# Substitutions in a minibinder against a plant methyltransferase

The target is an S-adenosyl-L-methionine-dependent methyltransferase from Mesangiospermae.

Target sequence: MSSQENGSSEHPTWPEFKLPDLLSTGTVRQVHATIENEWDPLQRSACQTAAGRALWKHVIHDPLADILAGETYLKNFHEKIKKDCVNKAREISGVILAVRTLWFDSKLEAALHSFNDREAQVVLLGAGMDARAYRLSCLKESNVFEVDFPEVLQIKATLLQAAMDSTNDHQYLTMTAKSITRVAADIRSNDWLEKLQISGFVPEKNTVWVLEGILYYLSHSEATQSLQFHLPFLQRLA

Starting binder sequence: MFEELEKIFEQARKSKNSLILLNISGDDDDDDFDLFYDDNGKGFLYDPNKGLIEFADDFESFREVIEELL

Backbone model:
Amino acid sequence: MSSQENGSSEHPTWPEFKLPDLLSTGTVRQVHATIENEWDPLQRSACQTAAGRALWKHVIHDPLADILAGETYLKNFHEKIKKDCVNKAREISGVILAVRTLWFDSKLEAALHSFNDREAQVVLLGAGMDARAYRLSCLKESNVFEVDFPEVLQIKATLLQAAMDSTNDHQYLTMTAKSITRVAADIRSNDWLEKLQISGFVPEKNTVWVLEGILYYLSHSEATQSLQFHLPFLQRLA
Amino acid sequence: MFEELEKIFEQARKSKNSLILLNISGDDDDDDFDLFYDDNGKGFLYDPNKGLIEFADDFESFREVIEELL
């Protein structure tokens, strides 16, 4: 586990908590106010996940995560980490997210290296506030498709544009995929795959599908059941 | 959910090579389950508390594992 930052110190050493100035600008504040007031709670969880990546920046390189998360989620997640450190919790908030993020990044990189294919496709279903297309150098030869509701993609694009327009922070976009295509679709509808194909996805090409946090888009009833289930836990490793 | 996931499995089998990285998350921040499905037809479910569970490379096998967990 790579999340333990201190041995036995009463004041664990974490990166200094600092809110970027861009979060206080009118445009970015208004976008996050819209998320907080108008998105359903499951859509808003993308901001909490982005806050986790931002606060674990000593492990995860994700320079856009703080802008994507917003001030409220950054502060709330930071307070959870502070409480965990003061209480000497065995697992600090966000450690599972950090391990998963590194694991998915590693598997994605290995697959693309194995494909050795300049036309490989990466499909992020329920992309949310994911920033892999802007932070993973292994994607430089890949065509990335971000699939989500139009309101999510539009707000994300606004946040990304604000970051690009910042005269002090153009570095946020130095690592990008070969292409990034945003596909407005509801994955529960019968036409999302058609919309993906119309946008340039080619079924026969090498493809990595990334489905993180997708259950909350598919069914609230089933998602609630999944949250409460306990693994009975067949071990099938040969 | 399973209808949509089945479409993704079917689409992945049309690819020259494919990989499915799937995470199953709950409402509670403490209850995350990670499912990984690799391109050679083996599926893996990662439970942070129990470890890695491997299953067969077909949708019915995947469905049985998930239904057992629900």

Every structure and outcome here is a computational prediction, and none is a laboratory measurement.

## F33Y + K50L

The binder's Phe33, in strand 2, and Lys50, in strand 4, make no lasting contact with the target. What happens when they become tyrosine and leucine?

The result is a predicted loss, so the starting design remains the incumbent, the best so far. Tyr33 meets target Leu231 and Leu50 grazes target Gln235, while binder Ser15 loses a hydrogen bond. These contacts do not clearly explain the loss.

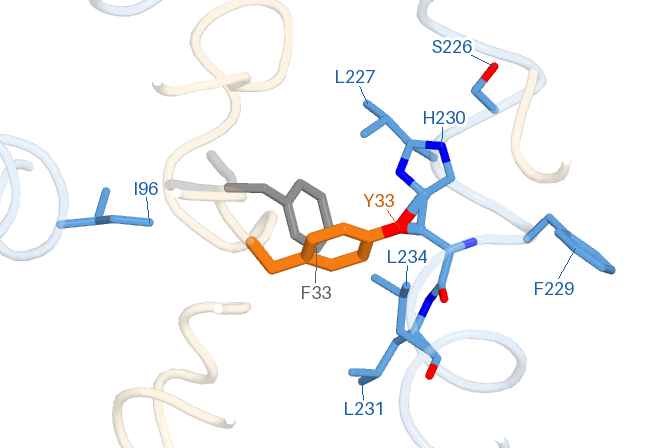
F33Y near target Phe229, His230 and Leu231, with the old binder laid onto the new pose, the old side chain gray, the new one orange and target residues blue. In every panel, a dashed line is a polar contact in that particular model; only those that persist from model to model count as bonds in the text.

## N23D

In binder strand 1, Asn23 lies against target Arg100, Phe104 and Glu212 and hydrogen-bonds to the target backbone at Leu211 and Gly213. How does aspartate compare?

The prediction is essentially unchanged, and the incumbent stays. Asp23 forms a salt bridge with Arg100, but the binder shifts and its Ser15 loses a hydrogen bond. The cost of shielding a charge from water may offset the new attraction.

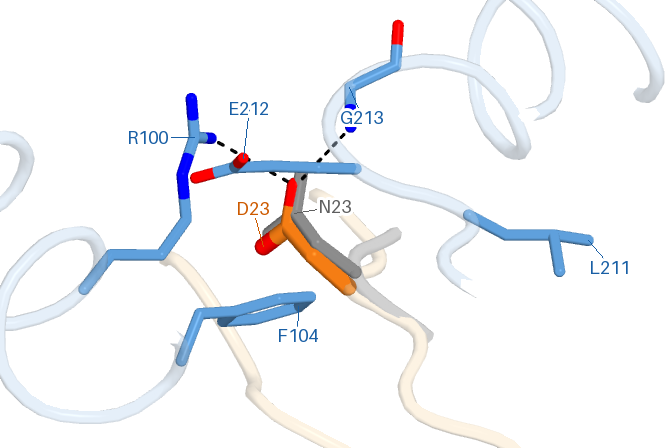
N23D among target Arg100, Phe104, Leu211, Glu212 and Gly213.

## D34N

Asp34, in binder strand 2, forms a salt bridge with target Arg100. What follows when asparagine removes the charge?

There is no clear predicted gain or loss. Asn34 rests against target Arg100 and Phe104, and in the shifted pose binder Phe36 reaches target Lys107. The salt bridge seems replaceable.

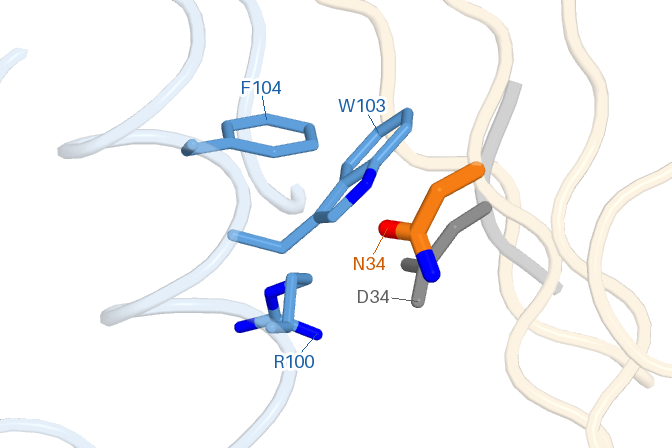
D34N beside target Arg100, Trp103 and Phe104.

## S18N + D34N

Binder Ser18, in strand 1, only brushes target Phe115 and Thr207, while Asp34 pairs with target Arg100. What if both become asparagine?

This variant is predicted to be level with the incumbent and is set aside. Asn18 stays peripheral, and Asn34 meets target Trp103 and Phe104. Binder Ser15 and Lys16 lose their hydrogen bonds to the target, which suggests that those bonds are dispensable.

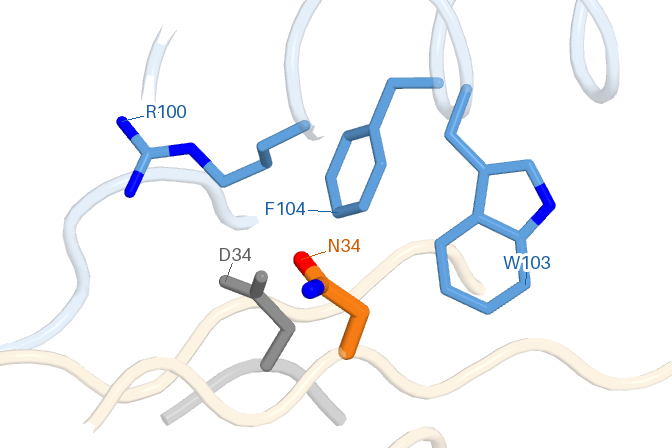
D34N in the double variant, with target Arg100, Trp103 and Phe104.

## I8P + S15K

Ile8, in binder helix 1, nestles among target Leu125, Trp192, Trp209 and Leu211. Ser15, in the following loop, hydrogen-bonds to the backbone of target Pro203 and Lys205. How do proline at 8 and lysine at 15 fare?

They bring a large predicted loss, and the binder can no longer be placed reliably. Proline lacks the backbone amide hydrogen a helix uses and would fill the hydrophobic patch poorly. It is the likelier cause, though neither substitution is tested alone.

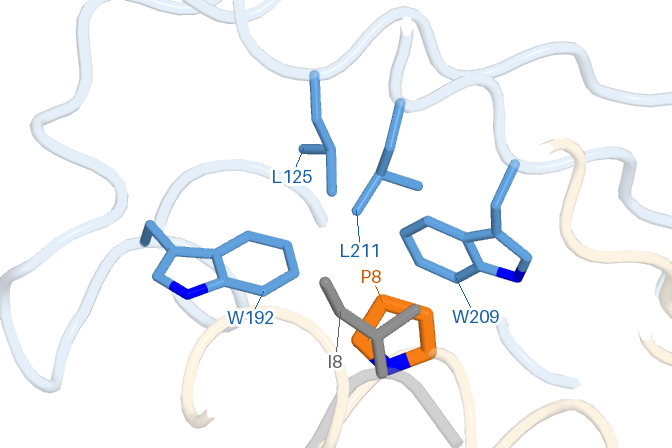
I8P with target Leu125, Trp192, Trp209 and Leu211.

## I20S

Ile20, in binder strand 1, leans on target Trp209. What does a small, polar serine do here?

This one substitution causes a large predicted loss and leaves the binding mode uncertain. Serine probably cannot cover the tryptophan ring as isoleucine does. It may also weaken a strand whose neighboring residues, binder Leu19 and Leu21, pair with the target's backbone.

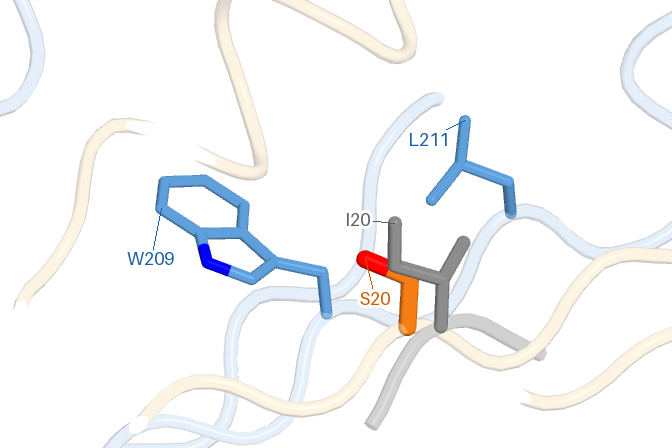
I20S next to target Trp209 and Leu211.

## E4N

Glu4, in binder helix 1, makes only glancing contact with target Ile187 and Arg188. Does a shorter, neutral asparagine make a difference?

The prediction hardly moves, and Glu4 is retained. In a shifted pose, Asn4 hydrogen-bonds to target Trp192 and the backbone of Ile187. Such bonds may do little more than replace bonds to water.

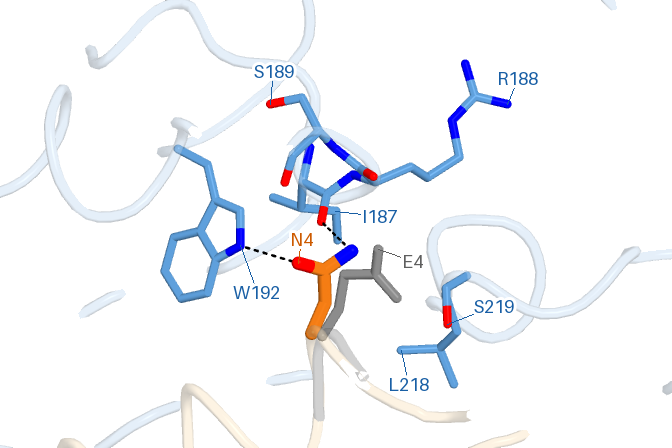
E4N near target Ile187, Arg188 and Trp192.

## L22R + L69A

The binder's Leu22, in strand 1, contacts target Leu211, and its Leu69, in helix 2, contacts target Phe233. What comes of arginine at 22 and alanine at 69?

A large predicted loss follows, with no dependable arrangement of the complex. Arginine would bring charge into a hydrophobic contact, and alanine would reach less of Phe233. Either or both could be responsible.

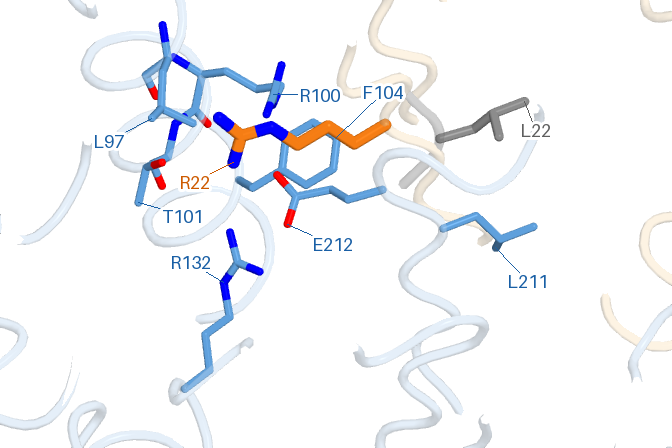
L22R, with the variant laid onto the earlier design's pose, near target Arg100, Phe104 and Leu211.

## D29T + E54G

Neither Asp29, in a binder loop, nor Glu54, in binder strand 4, touches the target consistently. What if they become threonine and glycine?

The predicted effect is neutral, and neither is kept. Thr29 skims target Glu91 and Ile96, while Gly54 stays clear. The binder shifts and picks up contacts elsewhere, apparently without net benefit.

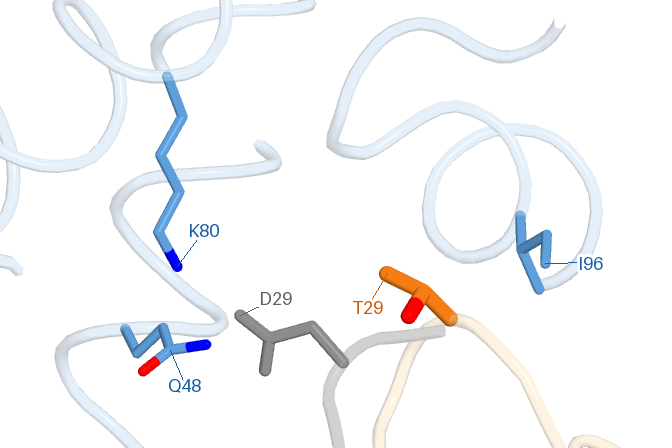
D29T with target Gln48, Lys80 and Ile96.

## K14F + I53S

Lys14, in binder helix 1, just reaches target Pro203 and Glu204, and Ile53, in binder strand 4, has no regular target partner. How does a variant with phenylalanine at 14 and serine at 53 compare?

It shows a predicted loss, and its placement is uncertain. The old contacts offer little explanation. Serine might weaken the binder's own fold, or phenylalanine might suit a polar edge poorly.

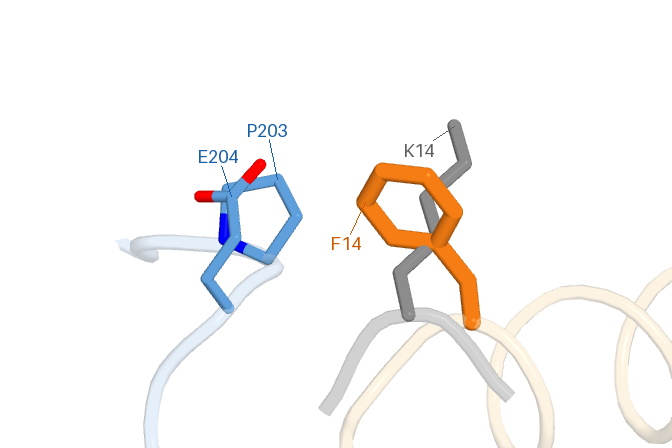
K14F beside target Pro203 and Glu204.

## L35I + D39Q

Binder Leu35, in strand 2, and Asp39, in a loop, both lack persistent target contacts. What do isoleucine at 35 and glutamine at 39 change?

Together they give a predicted gain, and the variant becomes the incumbent. Ile35 only grazes target Phe104, and Gln39 stays off the interface. The pose shifts, however, bringing binder Leu21, Asp34 and Phe36 against target Leu108, Trp103 and Lys107, respectively. The benefit may be indirect, perhaps through isoleucine's preference for strands, but neither substitution can be credited alone.

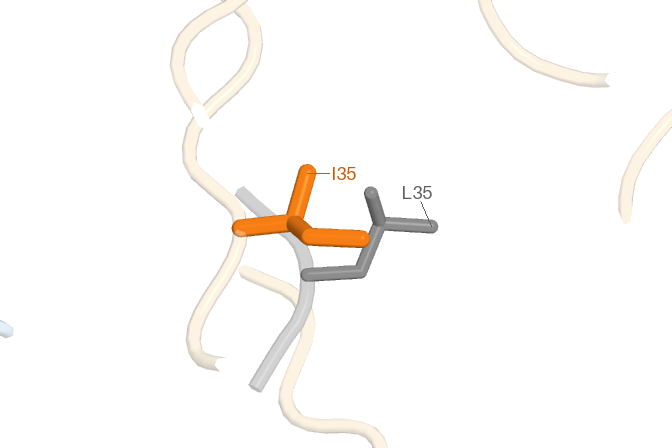
L35I, with no target residue close enough to be drawn.

## S15R + F36Y

The binder's loop residue Ser15 hydrogen-bonds to target Pro203 and Lys205, and its Phe36, in strand 2, lies against target Trp103 and Lys107. What happens with arginine at 15 and tyrosine at 36?

The pair produces a predicted loss and is dropped. Tyr36 keeps the same partners, while Arg15 trades the hydrogen bonds for contact with target Pro203 and Glu204. As the pose shifts, binder Ile8 leaves target Leu211, and binder Gln11 leaves target Leu193 and Trp209. This loosening of helix 1 is a plausible cause.

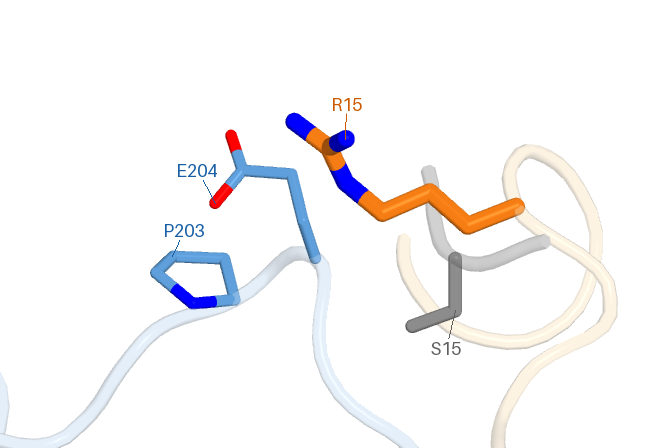
S15R near target Pro203 and Glu204, with the old binder laid onto the new pose.

## D34F

In the incumbent, Asp34 of strand 2 sits against target Arg100 and Trp103. How does a large, uncharged phenylalanine fare there?

It earns a predicted gain and is carried forward. Phe34 touches both of those residues and target Phe104, while several contacts elsewhere rearrange. Asparagine made no clear difference here in the starting design, so removing the charge is probably not enough. The ring likely suits the two aromatic side chains and the flat face of the arginine.

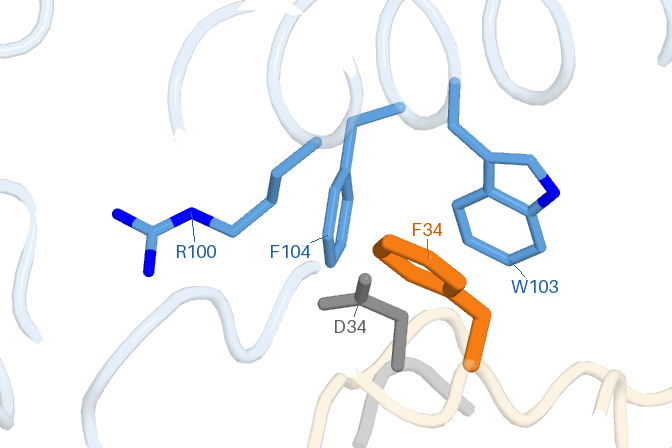
D34F with target Arg100, Trp103 and Phe104.

## D30G + F36E

Asp30, in a binder loop, lightly touches target Ile96, and binder Phe36, in strand 2, still rests on target Trp103 and Lys107. What results from glycine at 30 and glutamate at 36?

A predicted gain makes this variant the incumbent. Glu36 keeps both partners and adds a salt bridge with Lys107. Binder Tyr46 now meets the same two residues and hydrogen-bonds to the lysine, while Gly30 remains marginal. The polar network around Lys107 is a likely reason, although glycine could also help by relaxing a very acidic loop.

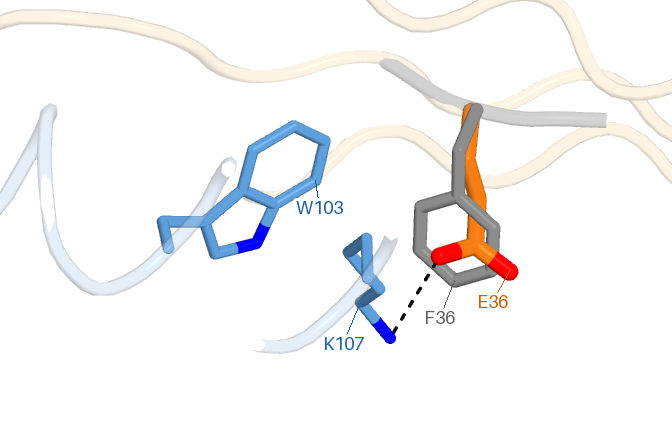
F36E beside target Trp103 and Lys107.

## S18A + N23D

In binder strand 1, Ser18 brushes target Phe115 and Thr207, while Asn23 contacts target Arg100 and Phe104 and hydrogen-bonds to target Leu211 and Gly213. How do alanine at 18 and aspartate at 23 affect this incumbent?

The outcome is a predicted gain, and both are kept. Ala18 stays at the edge. Asp23 forms a salt bridge with Arg100 and retains the Gly213 bond, though its backbone bond to Leu211 is gone. Binder Phe34 also reaches target Val99. N23D alone was neutral earlier, and it may count for more now that binder Asp34 no longer competes for Arg100. A contribution from Ala18 cannot be excluded.

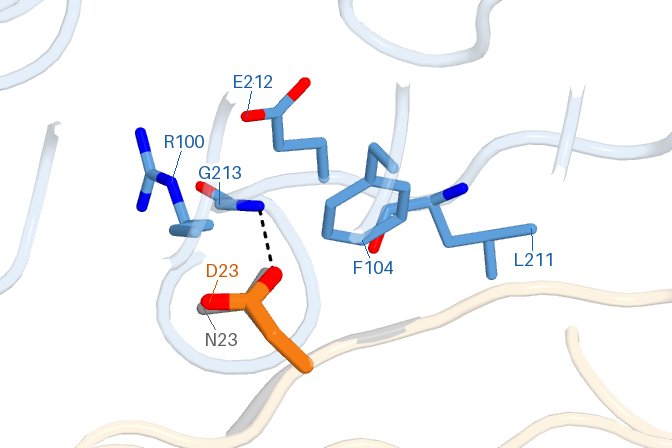
N23D in the double variant, with target Arg100, Phe104, Leu211 and Gly213.

## D27P + D32H

Within the binder's acidic loop, Asp27 has no stable target contact, and Asp32 forms a salt bridge with target Arg236. What if they become proline and histidine?

The variant registers a predicted loss, so both aspartates stay. His32 touches target Ile96 and Phe233 but forms no salt bridge, Pro27 finds no partner, and binder Phe34 loses contact with target Phe104. The missing charge pair may be the cause, or proline may constrain the loop unfavorably.

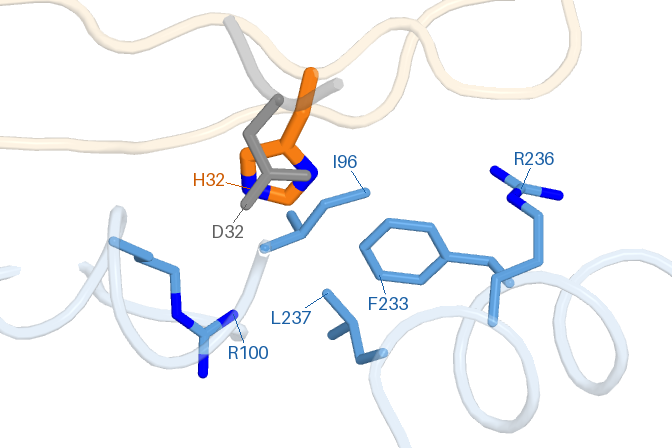
D32H among target Ile96, Phe233 and Arg236.

## S15A + L22A

The binder's loop residue Ser15 hydrogen-bonds to target Pro203 and Lys205, and its Leu22, in strand 1, lies against target Leu211. What follows when both are trimmed to alanine?

The prediction is about even, and the incumbent stands. Ala15 gives up the hydrogen bonds, while Ala22 and binder Ile66 now touch target Leu215. Position 22 seems to tolerate a small nonpolar residue, so the loss with L22R + L69A more likely reflects arginine's charge or bulk, or the change at 69.

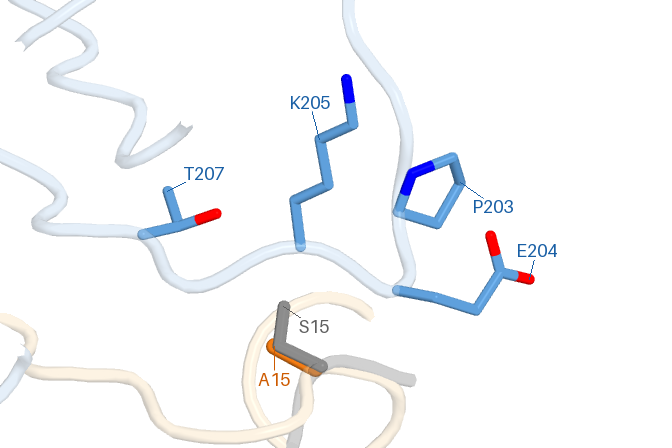
S15A near target Pro203, Glu204, Lys205 and Thr207.

## The resulting design

The best design overall carries S18A + N23D + D30G + D34F + L35I + F36E + D39Q. It shows a large predicted gain over the start, and its interface is modelled with confidence.

Final binder sequence: MFEELEKIFEQARKSKNALILLDISGDDDGDDFFIEYDQNGKGFLYDPNKGLIEFADDFESFREVIEELL

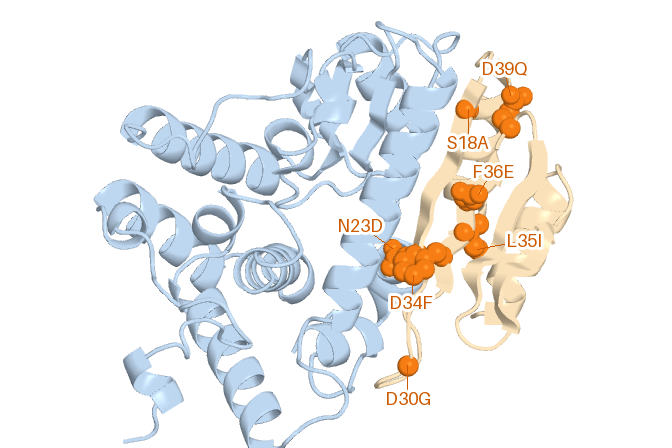
The whole final complex, with the target pale blue, the binder pale orange and the side chains that differ from the start as orange spheres.

## What this target wants from a binder

The predictions favor a binder strand that pairs with the target's own, here through backbone hydrogen bonds from binder Asn17, Leu19 and Leu21 to target Thr207, Trp209 and Leu211. Hydrophobic side chains cover this junction. Binder Ile20 on target Trp209 has the clearest support, and binder Ile8 appears to anchor helix 1 in the same patch.

Along the target helix spanning Val99 to Lys107, the predictions favor an aromatic ring at binder position 34, against target Trp103 and Phe104. Acidic residues at binder positions 23, 36 and 32 complement target Arg100, Lys107 and Arg236, respectively, although the support for each comes from paired substitutions.

The main thing to avoid is a small polar residue at binder position 20. Paired variants also caution against proline in helix 1, arginine at 22 and long basic residues at 15. Hydrogen bonds at the rim, such as those from binder positions 4 and 15, can come and go with little predicted effect, so an added contact does not by itself make a better design.